Minibinder variants against glycine cleavage system protein H

The target was glycine cleavage system protein H from Paenibacillus, or possibly one domain of it. Its site combined a hydrophobic surface, formed by loop, strand and helix residues, with several charged side chains.

Target sequence: MKDHEETIEESVELESDAMYWIRDEGTHAVIGLTEAALERWGMILFIELPEVGVILTEGEYMGLVETAEREIDVFAPMSGKVSSVNLLLERSTELLYMSPTGKGWLIRVEK

Starting minibinder, 65 residues: RRPGERPTPPELALRMFEVFREDNPGLSEEEAFRQFFEKFKKLFARFMGKTEEEAYRELRRLRYR

The two are predicted to dock like this:
């Protein structure tokens, strides 16, 4: 006999996609950070992103976020070849907060 | 990497404010600052380690010295 009466309540779902959004554009996709990631990670002061031409595999390390408190690894939410990088974020991480799904995109990948 | 090239959290907040102004050109600067802070006050208080009131005063001090 088990002491756990809350087996249903212990069903925990981890949503890795909750940290990243992906916009499907057909042959390409755009990747950015969700508002949940911004809230959880804190104020992002600097972000390093991969170079154009890098081939990413889903789950692979692709960059680094530096906050006031720590550094956080950024991982590819899908596979693809980097076709564009948002260079504005090198100097303007405020765009992540002010336009998370618009000007605050991270990379564009070719599927 | 140069530590001085990273904004502090208050400096980032003020950069966010400049974007807010660009997105809301019909507001006076005072109205824009109040609406901006109201939108992000919990974020700023949390990461500045202050109350919302203290965070407001600090950001105003830095903006309008």

All structures and binding effects here, however plausible, were computed rather than measured. In the starting model, two binder helices covered target M43, Y97 and M98, while the binder's N-terminal loop reached target F46 and E66. Each variant was built on the working design, the best sequence up to that point, and compared with it. All mutations were in the binder.

1. Mutation M16L, predicted affinity: down. Binder M16, in helix 1, lay against target E94, Y97 and M98, and leucine reached the same residues. Elsewhere, binder R15 and R46 gained salt bridges to target E94 and E69, respectively. The contacts did not explain the loss, though leucine's shape may have suited the spot less well.

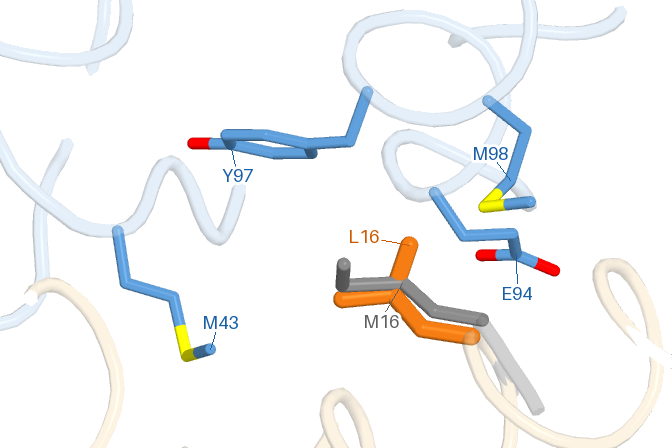
M16L beside target M43, E94, Y97 and M98, with the old side chain in gray, the new one in orange and target residues in blue. The close-ups each come from a single predicted structure, whose polar contacts are dashed; the description keeps to bonds found in a majority of the models.

2. Grafting F40I onto the working design loosened its predicted grip. The ring of binder F40, in helix 2, rested on target M98, whereas isoleucine made no lasting contact with the target. Both are hydrophobic, so the shorter side chain probably lacked the reach needed to cover the methionine.

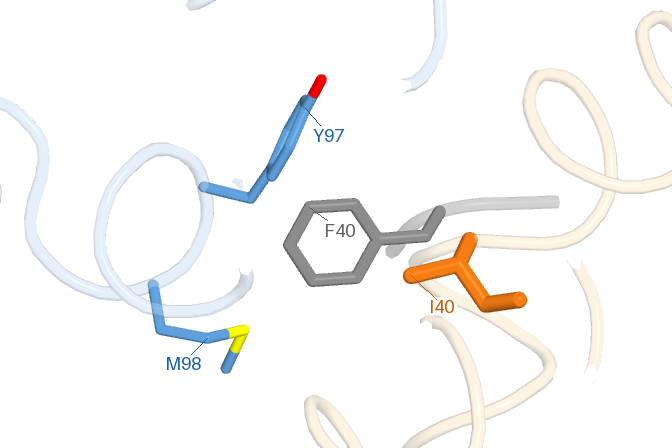
F40I with target Y97 and M98.

3. Introducing L43E+R46E lowered predicted binding. In helix 2, binder L43 had packed against target M43 and Y97, and binder R46 had hydrogen-bonded to the backbone of target E39. Both interactions disappeared, and the new E43 put a negative charge near that same target glutamate. Lost packing, the lost bond and repulsion could each have contributed.

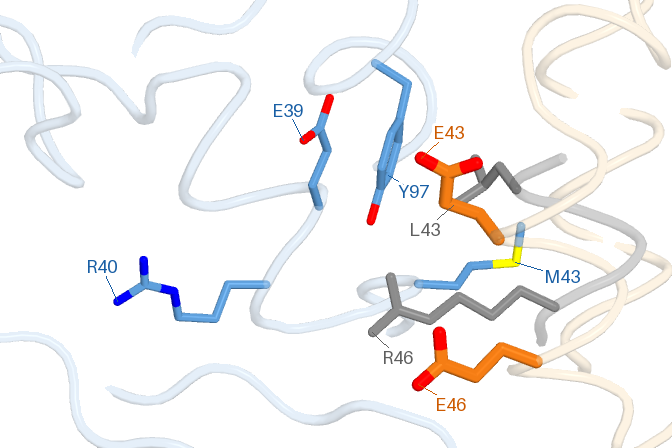
L43E+R46E with target E39, R40, M43 and Y97.

4. P7L+M16N, predicted call: far worse. Binder P7, in the N-terminal loop, had only grazed target L45, while binder M16 had sat against target E94, Y97 and M98. The variant could not be placed reliably on the target, so its contacts were unknown. A short polar amide facing a largely hydrophobic patch was a plausible cause, but removing the proline's backbone restraint may also have mattered.

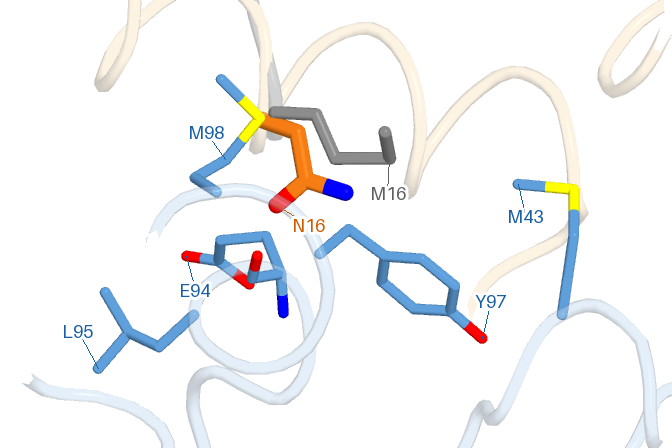
M16N, laid onto the earlier design's pose, with target M43, E94, L95, Y97 and M98.

5. The R15A variant's modelled grip was tighter than before. Binder R15, in helix 1, had hydrogen-bonded to the backbone of target R91 and leaned on target E94. Alanine gave up the bond but still touched E94. Its strong helix preference, and the smaller cost of holding a short side chain still, may have outweighed the loss. R15A entered the working design.

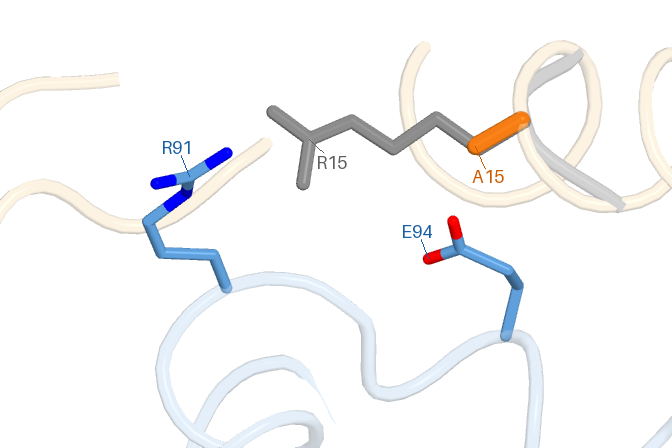
R15A with target R91 and E94.

6. The predicted grip of the L12M variant loosened. Binder L12, in helix 1, spanned target M43, L45 and E94. Methionine kept those neighbours and added target T93 and Y97, so wider contact did not make a better design. The compact, branched leucine perhaps filled this space at less cost in side-chain freedom.

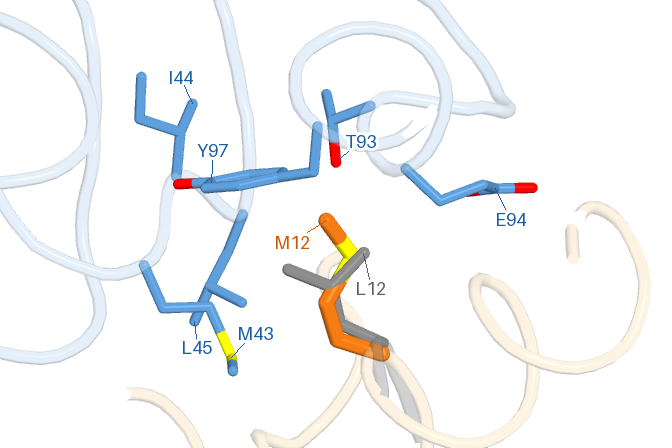
L12M with target M43, L45, T93, E94 and Y97.

7. Mutation P9I, predicted affinity: up. Binder P9, early in helix 1, had only brushed target M43, L45 and A68. Isoleucine settled against M43 and A68, although binder L12 lost its contact with target L45. Better hydrophobic coverage of those two loop residues was a likely reason for the gain. The working design became R15A+P9I.

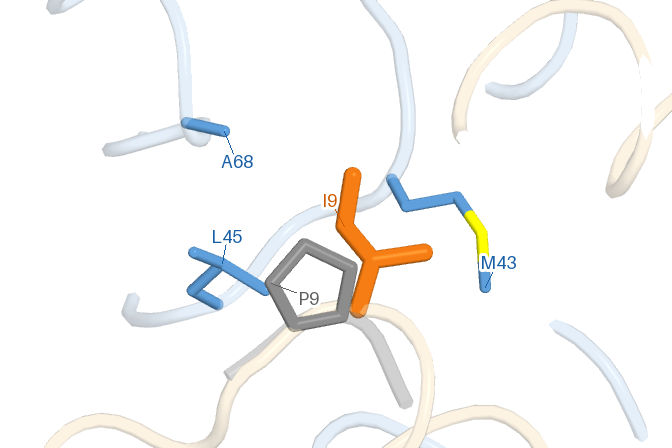
P9I with target M43, L45 and A68.

8. Grafting I9P+F47A onto the working design improved its computed grip. The restored proline lay against target L45 instead of M43 and A68. In helix 2, binder F47 had covered target G42 and M43, and alanine retained only M43. Elsewhere, binder L12 regained target L45, binder F40 reached target Y97, and binder L43 reached target G42. This sequence differed from variant 5 by F47A alone and ranked above it, which supported a benefit from alanine. Removing the ring may have let the helices seat better. The working design became R15A+F47A.

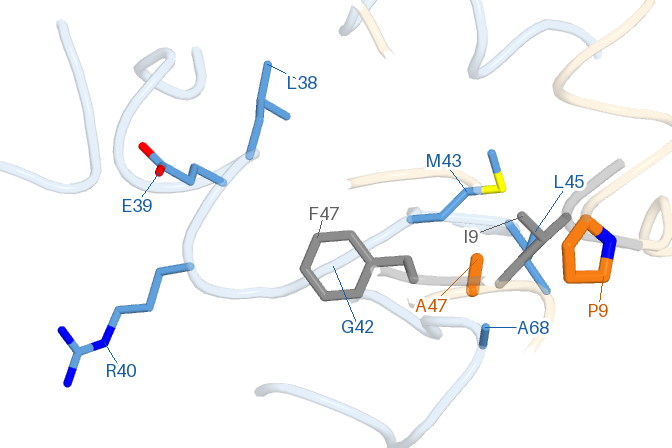
I9P+F47A with target G42, M43, L45 and A68 among the surrounding residues.

9. Introducing P10E left predicted binding about the same. Neither proline nor glutamate at this helix 1 position kept contact with the target, which probably explained why a new charge mattered so little. The mutation was not carried forward.

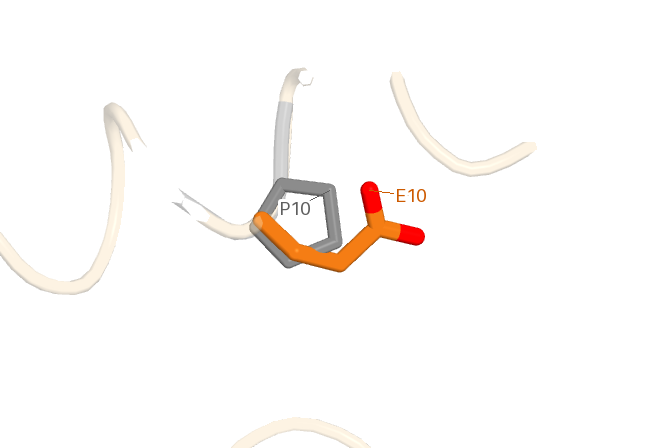
P10E, with no target residue near enough to be drawn.

10. A13Y, predicted call: worse. Binder A13, in helix 1, lay just within reach of target M43. Tyrosine found no stable partner on the target, although binder F36 picked up a contact with target M98. The large ring may have been hard to accommodate beside the interface, but the contacts gave no clear cause.

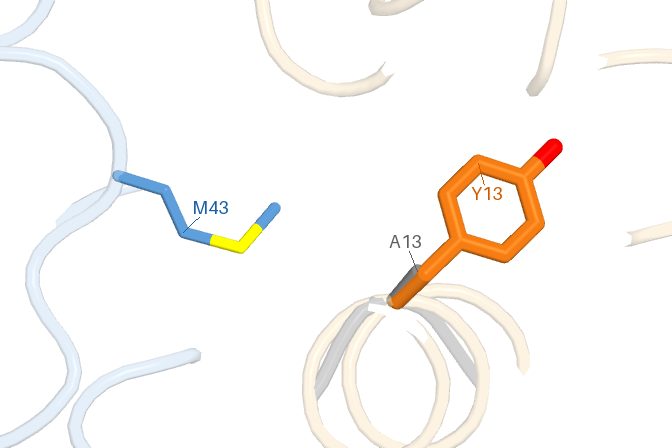
A13Y with target M43.

11. The A47L variant's modelled grip was far looser than before. Leucine touched target M43, as alanine had. Binder P7 gained contact with target L45, while binder R46 stopped packing against target E69. Together with the earlier phenylalanine result, this suggested that bulk at binder position 47 disturbed the fit of nearby residues, even when the side chain was hydrophobic.

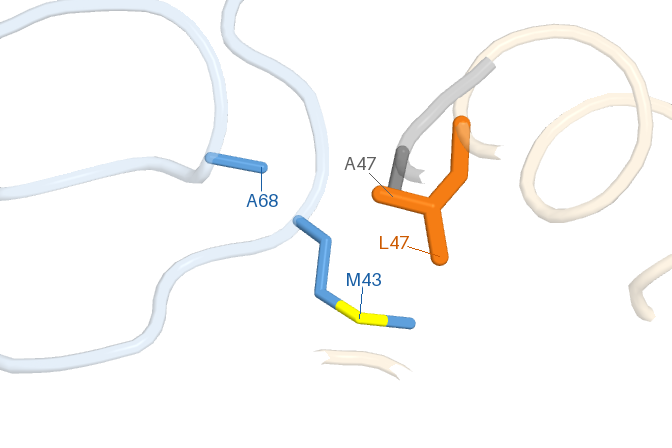
A47L with target M43 and A68.

12. The predicted grip of the P9Y variant loosened. Where proline had rested on target L45, tyrosine contacted target M43, L45, T67 and A68 and hydrogen-bonded to the backbone of the last two. These additions did not account for the decline. Since isoleucine had helped here, albeit with binder F47 present, the position may have had room for moderate bulk but accepted an aromatic ring only at a cost.

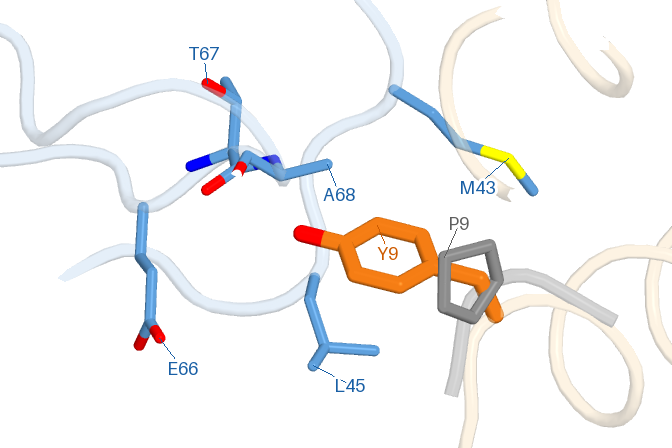
P9Y with target M43, L45, E66, T67 and A68.

13. Mutations V19L+A47M, predicted affinity: down. In helix 1, leucine kept the contact of binder V19 with target M98 and added target E94. Methionine at binder position 47 still touched target M43. The loss fitted the apparent preference for a small residue at 47, but neither mutation was tried alone, so the effect of V19L remained open.

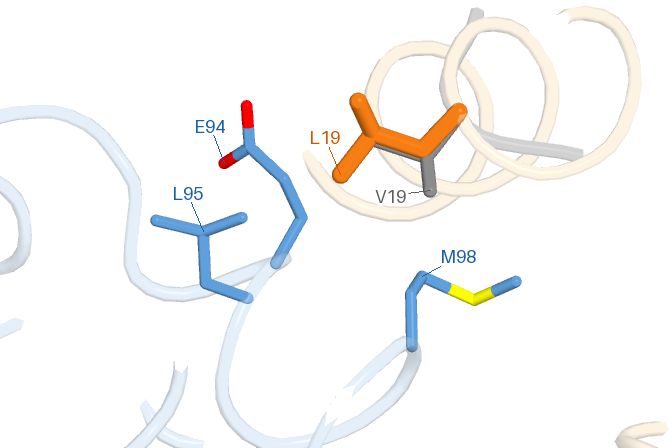
V19L with target E94, L95 and M98.

14. Grafting M16E+F40D onto the working design greatly weakened its predicted grip. Binder M16 and F40 had converged from the two helices onto target Y97 and M98, with M16 also meeting target E94. No dependable bound arrangement emerged for the variant. Carboxylates are costly to bury against hydrophobic side chains, and E94 could have added repulsion, but the share of each mutation was unresolved.

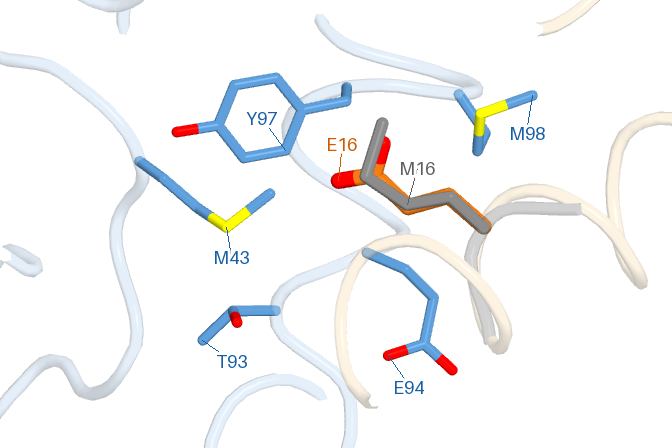
M16E, laid onto the earlier design's pose, with target M43, T93, E94, Y97 and M98.

15. Introducing P9N+L43V sharply lowered predicted binding. Asparagine at binder position 9 contacted target M43 in place of L45. Binder L43 had fitted against target G42, M43 and Y97, whereas the shorter valine only skimmed target E39, M43 and Y97. Binder R46 also lost its salt bridge to target E69 and its hydrogen bond to the backbone of target R40. Poorer seating of helix 2 was a reasonable inference, though the asparagine could have contributed too.

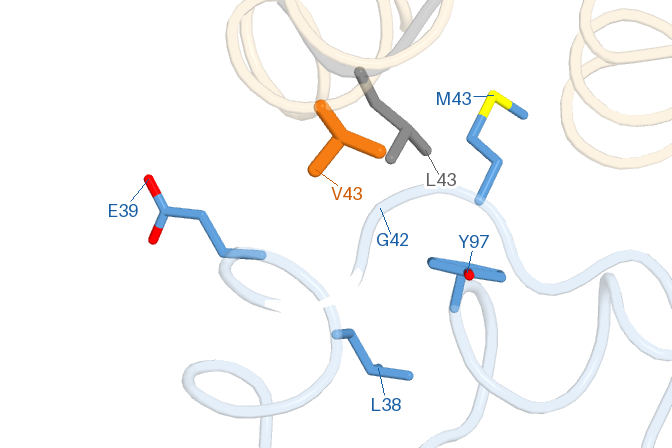
L43V with target L38, E39, G42, M43 and Y97.

16. F44E, predicted call: no real difference. Binder F44, in helix 2, had lain against target M43, and glutamate made only glancing contact with it. The ring appeared dispensable, perhaps because binder L12, L43 and A47 also covered that methionine. The working design kept F44.

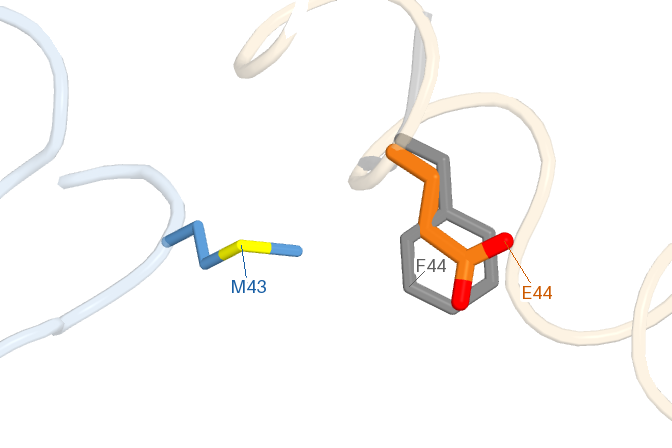
F44E with target M43.

17. The M16I variant's modelled grip was about as tight as before. Isoleucine preserved the contacts with target E94, Y97 and M98, so methionine was not the only hydrophobic residue that could serve. Leucine had touched the same residues in variant 1 yet fared worse. Side-chain shape or the intervening mutations might have made the difference, and the contacts did not settle which. M16 was retained.

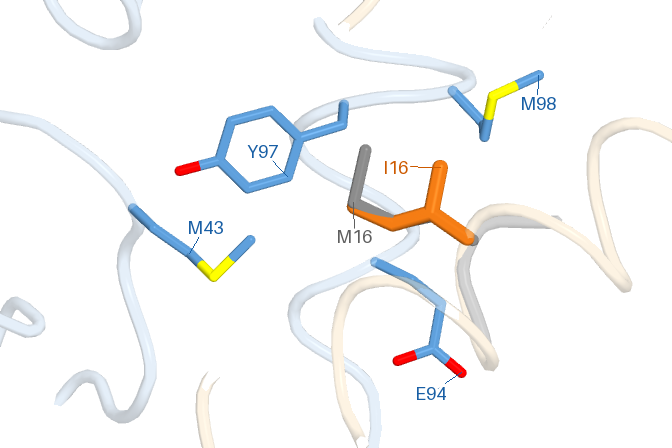
M16I with target M43, E94, Y97 and M98.

18. The predicted grip of the R65Q variant neither tightened nor loosened appreciably. The binder's last residue had no persistent target contact as either arginine or glutamine, so its positive charge seemed to contribute little. The working design was unchanged.

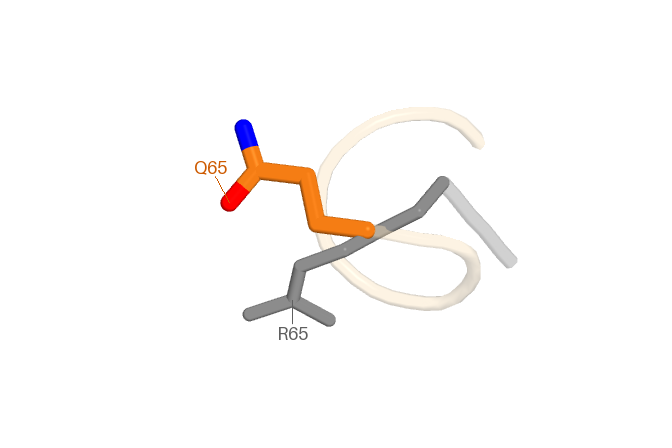
R65Q, with no target residue close enough to show.

19. Mutations R21L+Q35R, predicted affinity: essentially flat. Binder positions 21, in helix 1, and 35, in helix 2, did not engage the target before or after the change, consistent with their lying outside the binding face. Neither mutation was kept.

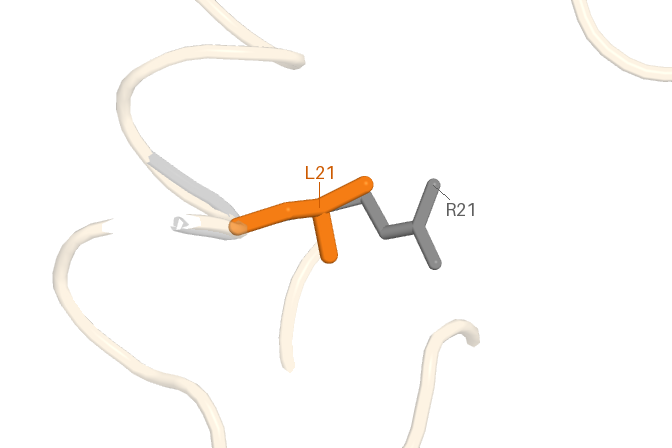
R21L, with no target residue in drawing range.

The best design overall was variant 8, which differed from the start by R15A+F47A. It ranked far above the start in predicted binding, and its interface was modelled with confidence.

Final sequence: RRPGERPTPPELALAMFEVFREDNPGLSEEEAFRQFFEKFKKLFARAMGKTEEEAYRELRRLRYR

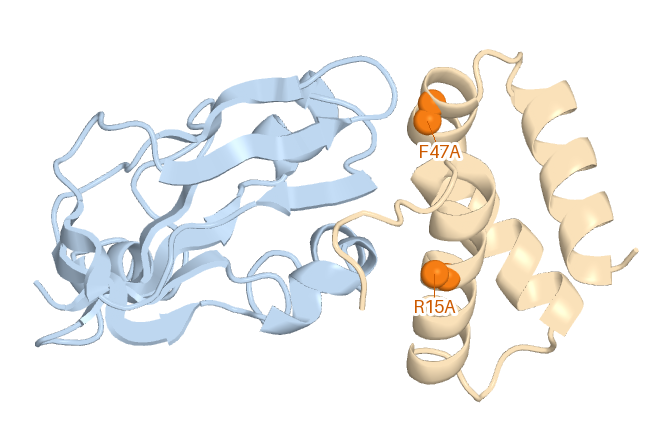
The final complex, with the target in pale blue, the binder in pale orange and the side chains changed by R15A+F47A as orange spheres.

Taken together, the predictions favored a well-fitted hydrophobic face over target M43, L45, Y97 and M98. On binder helix 1, that meant leucine rather than methionine at 12 and methionine or isoleucine at 16, with V19 and F20 also covering target M98. On helix 2, it meant the reach of phenylalanine at 40 and probably leucine at 43, although that position was changed only in pairs. Two binder arginines met the acidic border: R6, never varied, formed a salt bridge with target E66, and R46 paired with target E69 while hydrogen-bonding to the backbone of target E39 and R40.

The predictions also favored alanine at binder positions 15, 47 and, over tyrosine, 13. Position 9 accepted proline or isoleucine, though isoleucine was never tested alongside A47. The changes tried at 10, 21, 35, 44 and 65 made little difference. The features to avoid were bulk at 47, tyrosine at 9 or 13 and, on the evidence of paired mutations, polar or acidic residues at 16, 40 and 43. Added contacts alone were a poor guide to predicted binding, and both mutations in the best design made a side chain smaller.